Side-chain substitutions in a nanobody against a bacterial CENP-V/GFA protein

A methionine on one of the target's beta strands lies where the nanobody's CDR2 and CDR3 loops converge, offering both a flexible, nonpolar surface. The target is a bacterial CENP-V/GFA domain-containing protein, and the binder is a 118-residue VHH. However plausible they look, the structures and binding effects here are all computed, not measured.

Target sequence: MTTKAYTGGCACGAIRYEIAADPIMAGHCQCRDCQYDSGTGHASHLAFPRAAARLSGPATHWDKPAASGNMVTRAFCPTCGTPVYSTNAAMPDLVFVRAASLDDPARFVPQLVVWTRSGQAWDTLDPTLPKFETMPAM

Starting nanobody: EVQLVESGGGLVQPGGSLRLSCAASGFELRFFIMSWVRQAPGKGLEWIGRIYLTGATDYNPSLQSLVTISRDNSKNTLYLQMNSLRAEDTATYYCARESVWRPGEIYWGQGTTVTVSS

Structure prediction before any mutation:
Amino acid sequence: MTTKAYTGGCACGAIRYEIAADPIMAGHCQCRDCQYDSGTGHASHLAFPRAAARLSGPATHWDKPAASGNMVTRAFCPTCGTPVYSTNAAMPDLVFVRAASLDDPARFVPQLVVWTRSGQAWDTLDPTLPKFETMPAM
Amino acid sequence: EVQLVESGGGLVQPGGSLRLSCAASGFELRFFIMSWVRQAPGKGLEWIGRIYLTGATDYNPSLQSLVTISRDNSKNTLYLQMNSLRAEDTATYYCARESVWRPGEIYWGQGTTVTVSS
């Protein structure tokens, strides 16, 4: 039985989501695309099963191939600018929700940091988190 | 080298319980999706369930009340608890590692055999 659903959206409320599942992964990404997206040194994500997410509202999508070559689609609110979620063609069953877009951001519990090879010296993250230059090893 | 070694199989009576173990080496299991799958004699593969990086679990609905997947990250070991066993649960049980980042790339264990018989 799932505990409380995860809810959230953009700052102005035009985009909303409700996700009736626990996240499968949560962490920080320091890749350059996530830096541009967040406006700081990393983006913080919770990965959920895509089928469990109910998303509503007028999101603008921006598509860009990641360094891996896989297409990443980032969704943001055209009214207030809030980045809300992203999807990755390499992981088609997942949606990545921005931790800052949660109604209760304290529910975000990061487990790892990825793409530290592009991390900025001024972006100090919790030193106890496992860190990977790109992704966890195969 | 990535290795997955299942153990704990054997003969058990109907209605009994059994806990299987999957010892992982060459990687830290907490950073991957870990699954249990079984294959009854002469049958295809049947997915049992999985445990995600967060510890969240997802089960085959037909088995959900009978099985529990857990892990001990300090021992790098995955577990499958099975209860109320029936003859049709006789199978070889495999653990598997799946990657969030490279879906479809699956590493399989050797399997452990469970026989449910009077």

Numbering is sequential along each chain and follows no antibody scheme. In the starting model, binder L53 and T54 in CDR2 form backbone hydrogen bonds with target I24 and rest against that methionine, M25. In CDR1, binder F31 lies on target L112, P130, F132 and P136. In CDR3, binder W101 spans target M25, L112, M135 and P136. Each variant is made from, and compared with, the incumbent, meaning the best design so far.

Looking at P103->I in CDR3, the predicted binding verdict is unfavorable. The proline contacts target M91, while isoleucine also reaches A90 and P92, so lost contact does not explain the result. Proline restricts the backbone, and its effect on loop shape may be worth more than the extra surface. P103 stays.

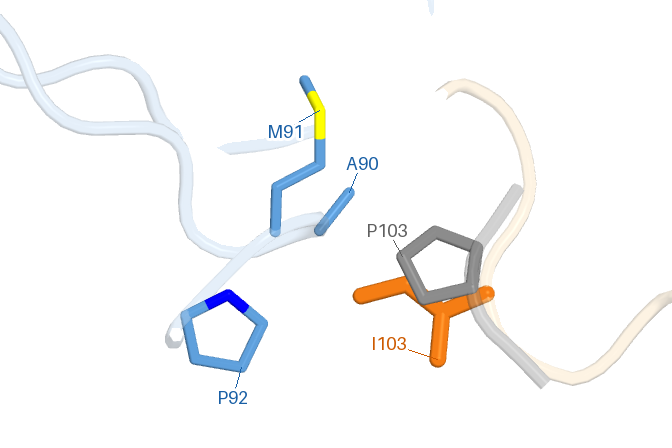
P103->I beside target A90, M91 and P92, with the old side chain gray, the new one orange and the target's residues blue. Dashes in these pictures mark polar contacts in a single prediction; the text counts only contacts that most of the models share.

According to the prediction, the W101->M/R102->F variant binds the target less well than the incumbent. Methionine gives up the tryptophan's patch and moves to target M91 and M138, the last residue of the chain. Binder residues 99 to 101 gain hydrogen bonds to the M138 backbone, while position 102 has no steady contact before or after. The new bonds may not repay the loss of the broad indole ring, though the two substitutions are not separated. Both are dropped.

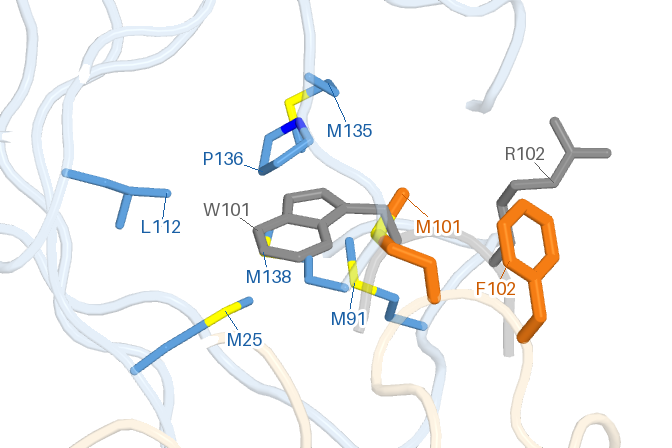
W101->M/R102->F with target M25, M91, L112, M135, P136 and M138.

Model output for F32->I/R102->W: greatly impaired binding to the target. In the incumbent, F32 of CDR1 rests on target A137 and binder R102 has no consistent partner. The variant cannot be placed reliably on the target, so there are no new contacts to read, and this result alone does not say which substitution is responsible. Neither is kept.

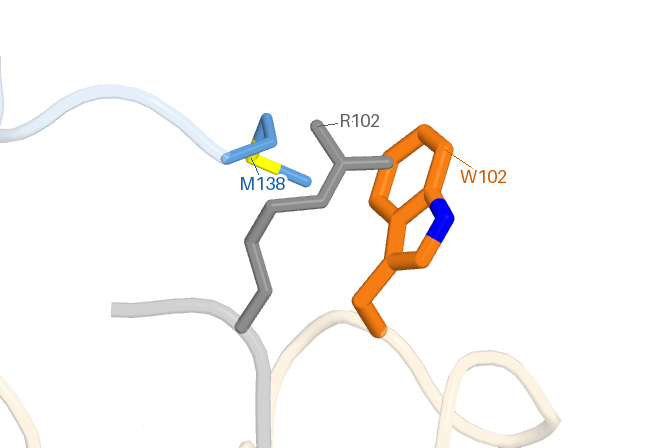
R102->W near target M138, with the variant overlaid on the earlier design's pose.

Predicted outcome of R102->W alone: it leaves the complex about as stable as before. The tryptophan finds target M138, as does binder E105, and binder R97 hydrogen bonds to the M138 backbone, yet these additions bring no clear benefit and R102 stays. Because the tryptophan is tolerated by itself, the previous loss points to F32->I, alone or in combination with it. A branched side chain may be a poor stand-in for the flat ring at 32.

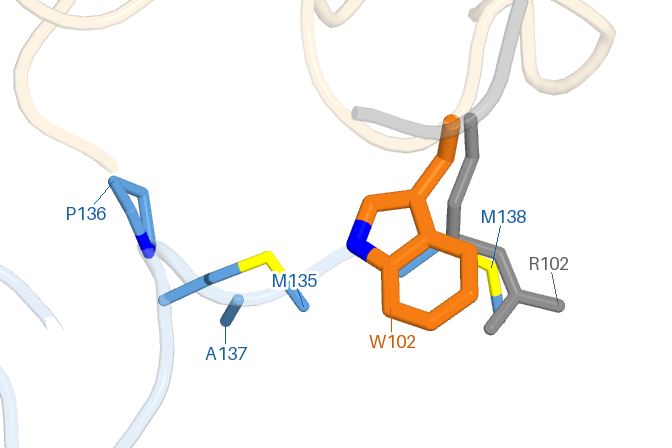
R102->W alongside target M135, P136, A137 and M138.

Per the model, R30->W/L53->V probably impairs recognition of the target severely. Binder R30 in CDR1 only grazes target P130, whereas L53 lies against target M25 and hydrogen bonds through its backbone to I24 and Q111. The variant has no dependable binding geometry. Valine might disturb the CDR2 pairing, or tryptophan might crowd CDR1, and the pair is discarded without settling which.

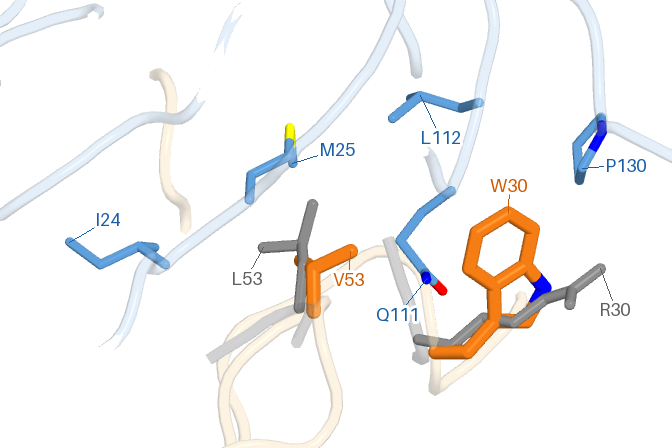
R30->W/L53->V with target I24, M25, Q111, L112 and P130.

For R97->I, the predicted binding verdict is strongly unfavorable. This arginine at the base of CDR3 makes only marginal contact with target A137, yet with isoleucine the model finds no convincing complex. So small a contact hardly explains the loss. Arginine at this spot often supports loop conformation in antibodies and may do so here. It is retained.

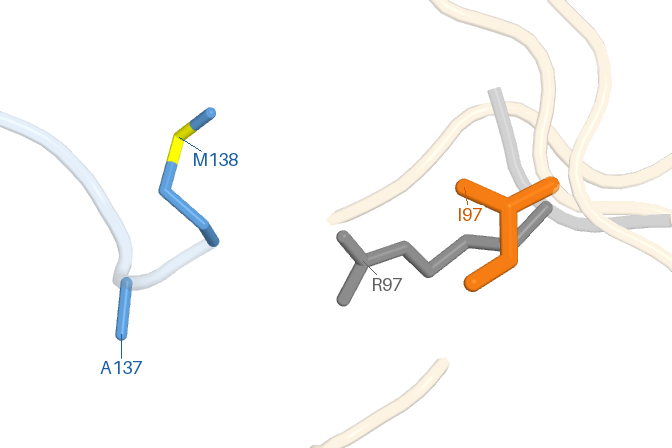
R97->I near target A137 and M138, superimposed on the earlier design's pose.

The prediction has the V100->A variant binding the target less well than the incumbent. Valine in CDR3 just reaches a hydrophobic patch made of target I24, M25, M91 and L94, and with alanine the binder's placement becomes uncertain. Shortening the side chain presumably removes what little hold it has on that patch, so alanine is rejected.

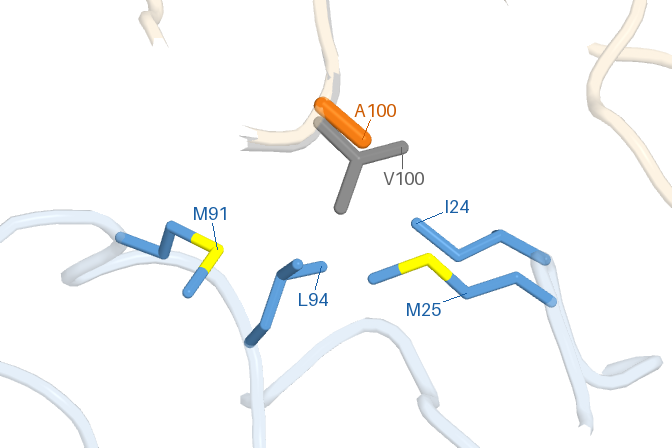
V100->A facing target I24, M25, M91 and L94.

Model output for E98->R: improved binding to the target. Neither glutamate nor arginine at this CDR3 position touches the target steadily, but the neighboring binder R97 gains a hydrogen bond to the backbone of target M138. That bond also appears with R102->W without a benefit, so it is unlikely to be the whole explanation. The charge reversal may act through loop shape or longer-range electrostatics. This variant becomes the incumbent.

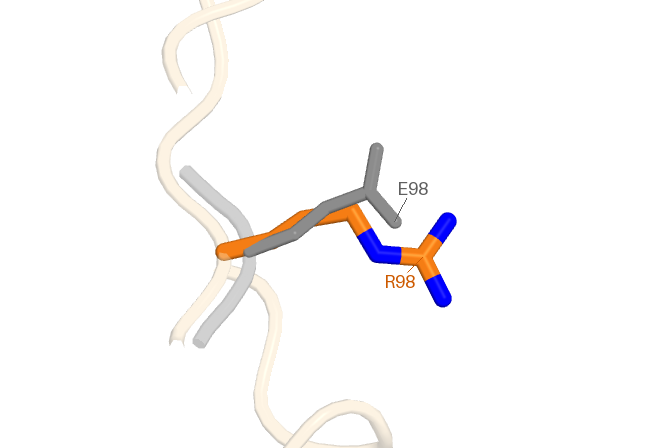
E98->R, with no target residue close enough to be drawn.

Computed outcome of V100->M/W101->R: it greatly destabilizes the complex. In the incumbent, V100 brushes target M91 and L94, and W101 covers target M25, M135 and P136. No reliable arrangement emerges for the variant. A charge on that nonpolar surface is a plausible cost, consistent with the earlier loss when W101 is replaced, but the methionine could contribute too. The incumbent stands.

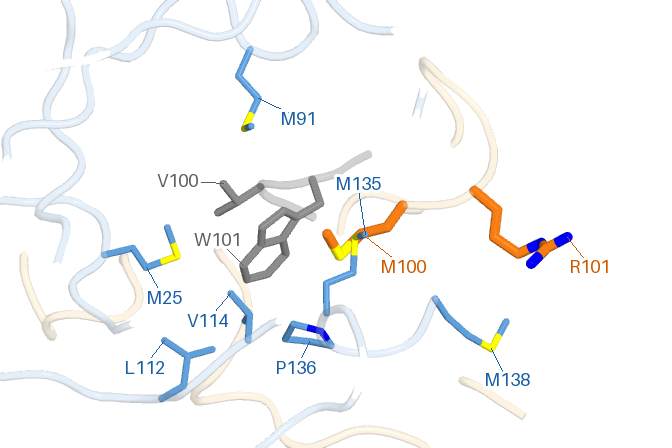
V100->M/W101->R overlaid on the earlier design's pose, among target M25, M91, L112, V114, M135, P136 and M138.

Per the model, F31->R probably does major damage to recognition of the target. The CDR1 phenylalanine sits among target L112, P130, F132 and P136, and the arginine variant cannot be docked with confidence. Leucine, proline and phenylalanine make good partners for an aromatic ring but offer little to compensate for burying a charge, which likely accounts for the loss. F31 stays.

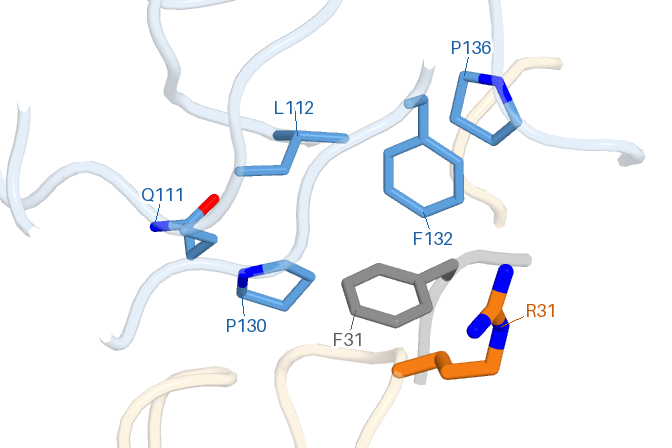
F31->R with target Q111, L112, P130, F132 and P136.

Looking at F27->R, the computed binding verdict is favorable. This CDR1 phenylalanine has no lasting target contact, whereas arginine lies along target A137 and M138 and hydrogen bonds to the backbone of both. Binder S99 also comes to rest on M138. The same exchange that hurts at 31 probably helps here because the long side chain finds backbone oxygens to accept its hydrogen bonds. R27 joins R98 in the incumbent.

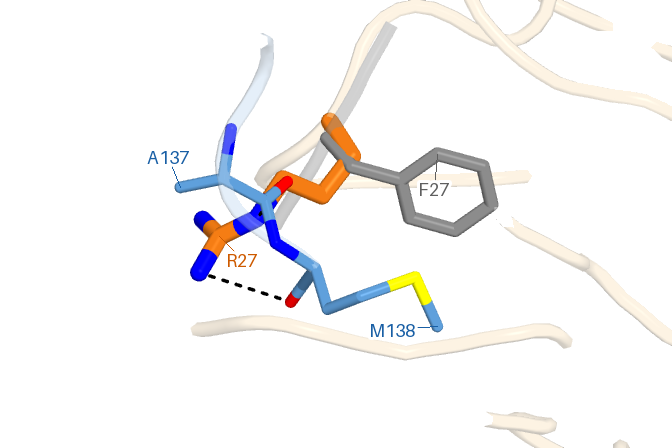
F27->R beside target A137 and M138.

According to the prediction, the V100->F/G104->K variant binds the target better than the incumbent. Where valine only skims target M91 and L94, phenylalanine settles against I24, M25, A47, M91, L94 and F96. Binder R102 also picks up target M135. Position 104 has no steady contact as either glycine or lysine. Filling the hydrophobic patch is the likelier explanation and agrees with the loss for alanine, although an indirect contribution from lysine cannot be excluded. Both substitutions are carried forward.

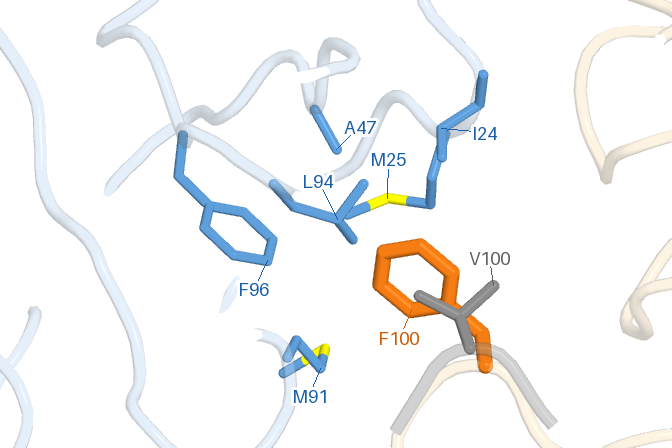
V100->F with target I24, M25, A47, M91, L94 and F96.

Model output for L53->M: impaired binding to the target. Methionine preserves the contact with target M25 and the hydrogen bond to Q111, but the backbone pairing of position 53 with target I24 disappears. Leucine's shape may help hold CDR2 in register, which would show how even a conservative side-chain swap can cost a main-chain bond. L53 is kept.

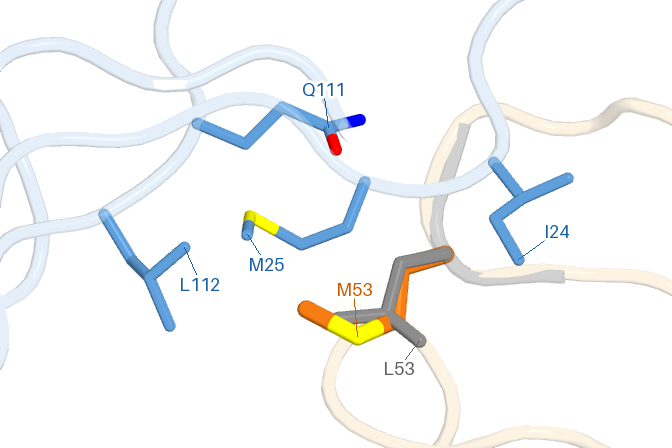
L53->M beside target I24, M25, Q111 and L112.

Expected outcome of I106->V: it leaves the complex essentially unchanged. Both side chains, near the end of CDR3, make only glancing contact with target M138, so the missing carbon seems to do little at the interface. With nothing gained, the incumbent keeps I106.

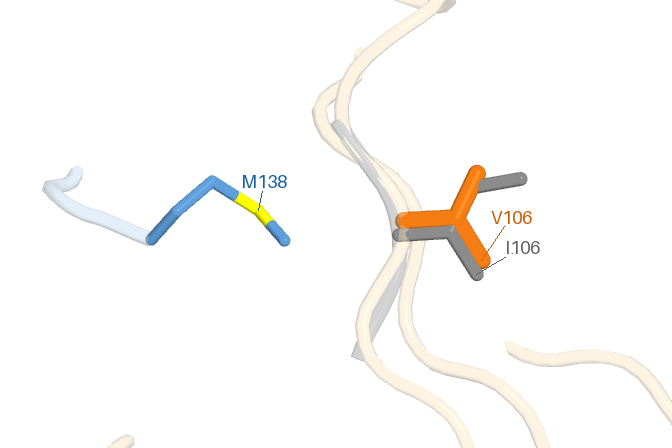
I106->V near target M138.

Per the model, S99->R probably weakens recognition of the target a great deal. Position 99 in CDR3 still contacts target M138, but the surrounding interface shifts. Binder F100 loses target I24 and A47, and binder F32 loses target P136, while binder W101 gains target M91. The much larger side chain appears to displace the aromatic rings nearby, so serine remains.

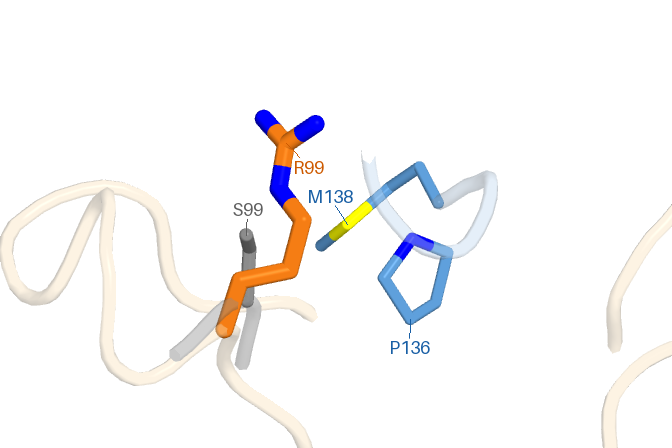
S99->R with target P136 and M138.

For F100->T/R102->S, the modelled binding verdict is strongly unfavorable. The substitutions remove both the ring that fills the patch around target M25, L94 and F96 and the arginine that leans on target M135, leaving no trustworthy pose. A small, partly polar residue at 100 is the natural suspect given the alanine result, but the serine is not tested separately. Both are rejected.

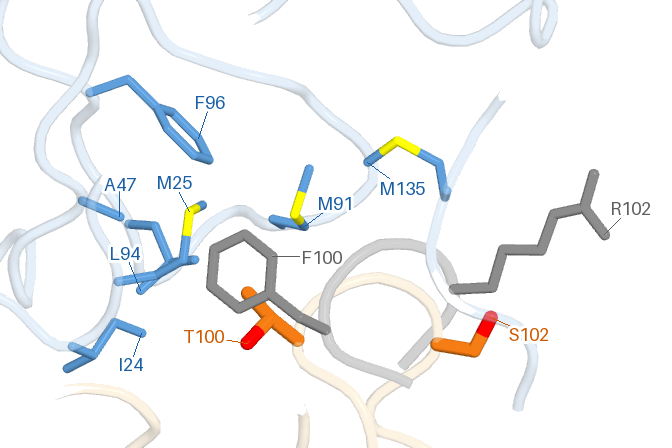
F100->T/R102->S with target I24, M25, A47, M91, L94, F96 and M135.

The T54->D variant is predicted to bind the target far worse than the incumbent. The CDR2 threonine hydrogen bonds to the backbone of target P23, pairs main chain to main chain with I24, and nestles against P23, I24 and M25. With aspartate, the model cannot settle on a complex. Aspartate lacks threonine's hydroxyl donor and methyl group and would put a negative charge near target D22, any of which could matter. T54 stays.

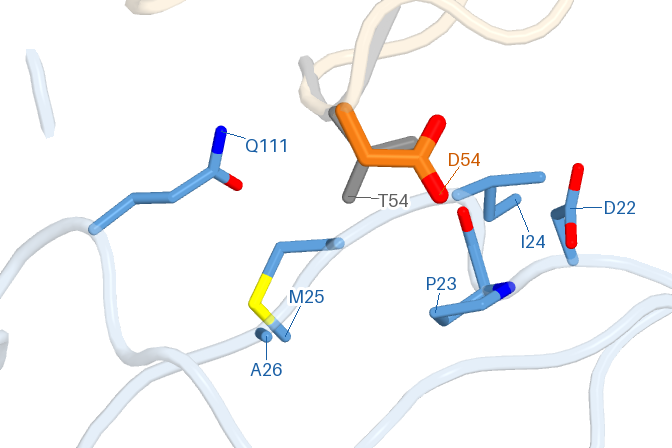
T54->D superimposed on the earlier design's pose, with target D22, P23, I24, M25, A26 and Q111.

Model output for R97->A: impaired binding to the target. Arginine and alanine alike make only faint contact with target M138. Elsewhere, binder F32 loses target P136 and binder R102 loses target M135, although binder A56 gains target D22. Together with the isoleucine result, these distant changes suggest that R97 helps position the loops. The substitution is dropped.

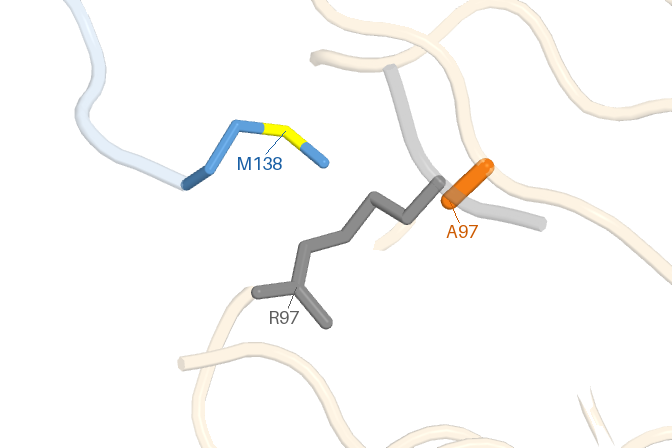
R97->A near target M138.

The best design overall carries F27->R/E98->R/V100->F/G104->K. It is predicted to bind far better than the starting nanobody, and its interface is modelled with confidence.

Final nanobody: EVQLVESGGGLVQPGGSLRLSCAASGRELRFFIMSWVRQAPGKGLEWIGRIYLTGATDYNPSLQSLVTISRDNSKNTLYLQMNSLRAEDTATYYCARRSFWRPKEIYWGQGTTVTVSS

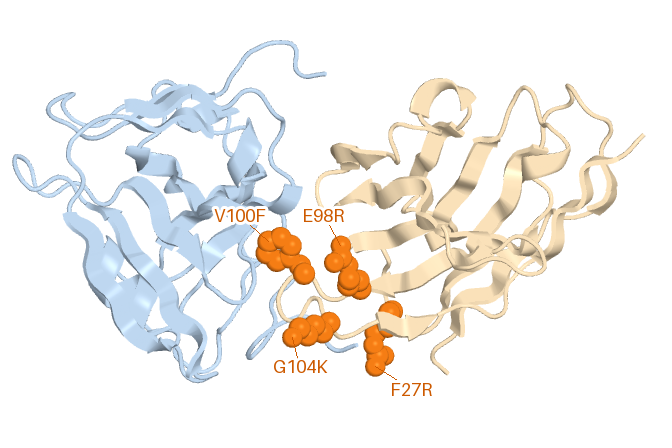
The whole final complex, with the target pale blue, the binder pale orange and the side chains that differ from the start as orange spheres.

For this target, the predictions favor aromatic side chains on the nonpolar surfaces and hydrogen bonds to the exposed backbone. Binder F100 fills the patch around target M25, M91 and F96, binder F31 covers the one around target L112 and F132, and binder W101 lies on target L112, V114, M135 and P136. Binder F32 adds a ring against the target's last residues. The evidence for W101 and F32, and for the gain with F100, comes from paired substitutions. In CDR2, leucine at 53 and threonine at 54 are favored for pairing with the strand at target I24, while arginine at 27 supplies a long hydrogen-bond donor for the backbone of target A137 and M138.

Around those contacts, the models prefer a binder with arginine at 97 and 98, a small serine at 99 and proline at 103, probably in part for loop shape, while the separate value of K104 is unknown. They argue against putting a charge at 31 or 54, shrinking 100, adding bulk at 99, or giving up the rings at 32 and 101. Extra contact at 102 or 103 does not by itself improve predicted binding.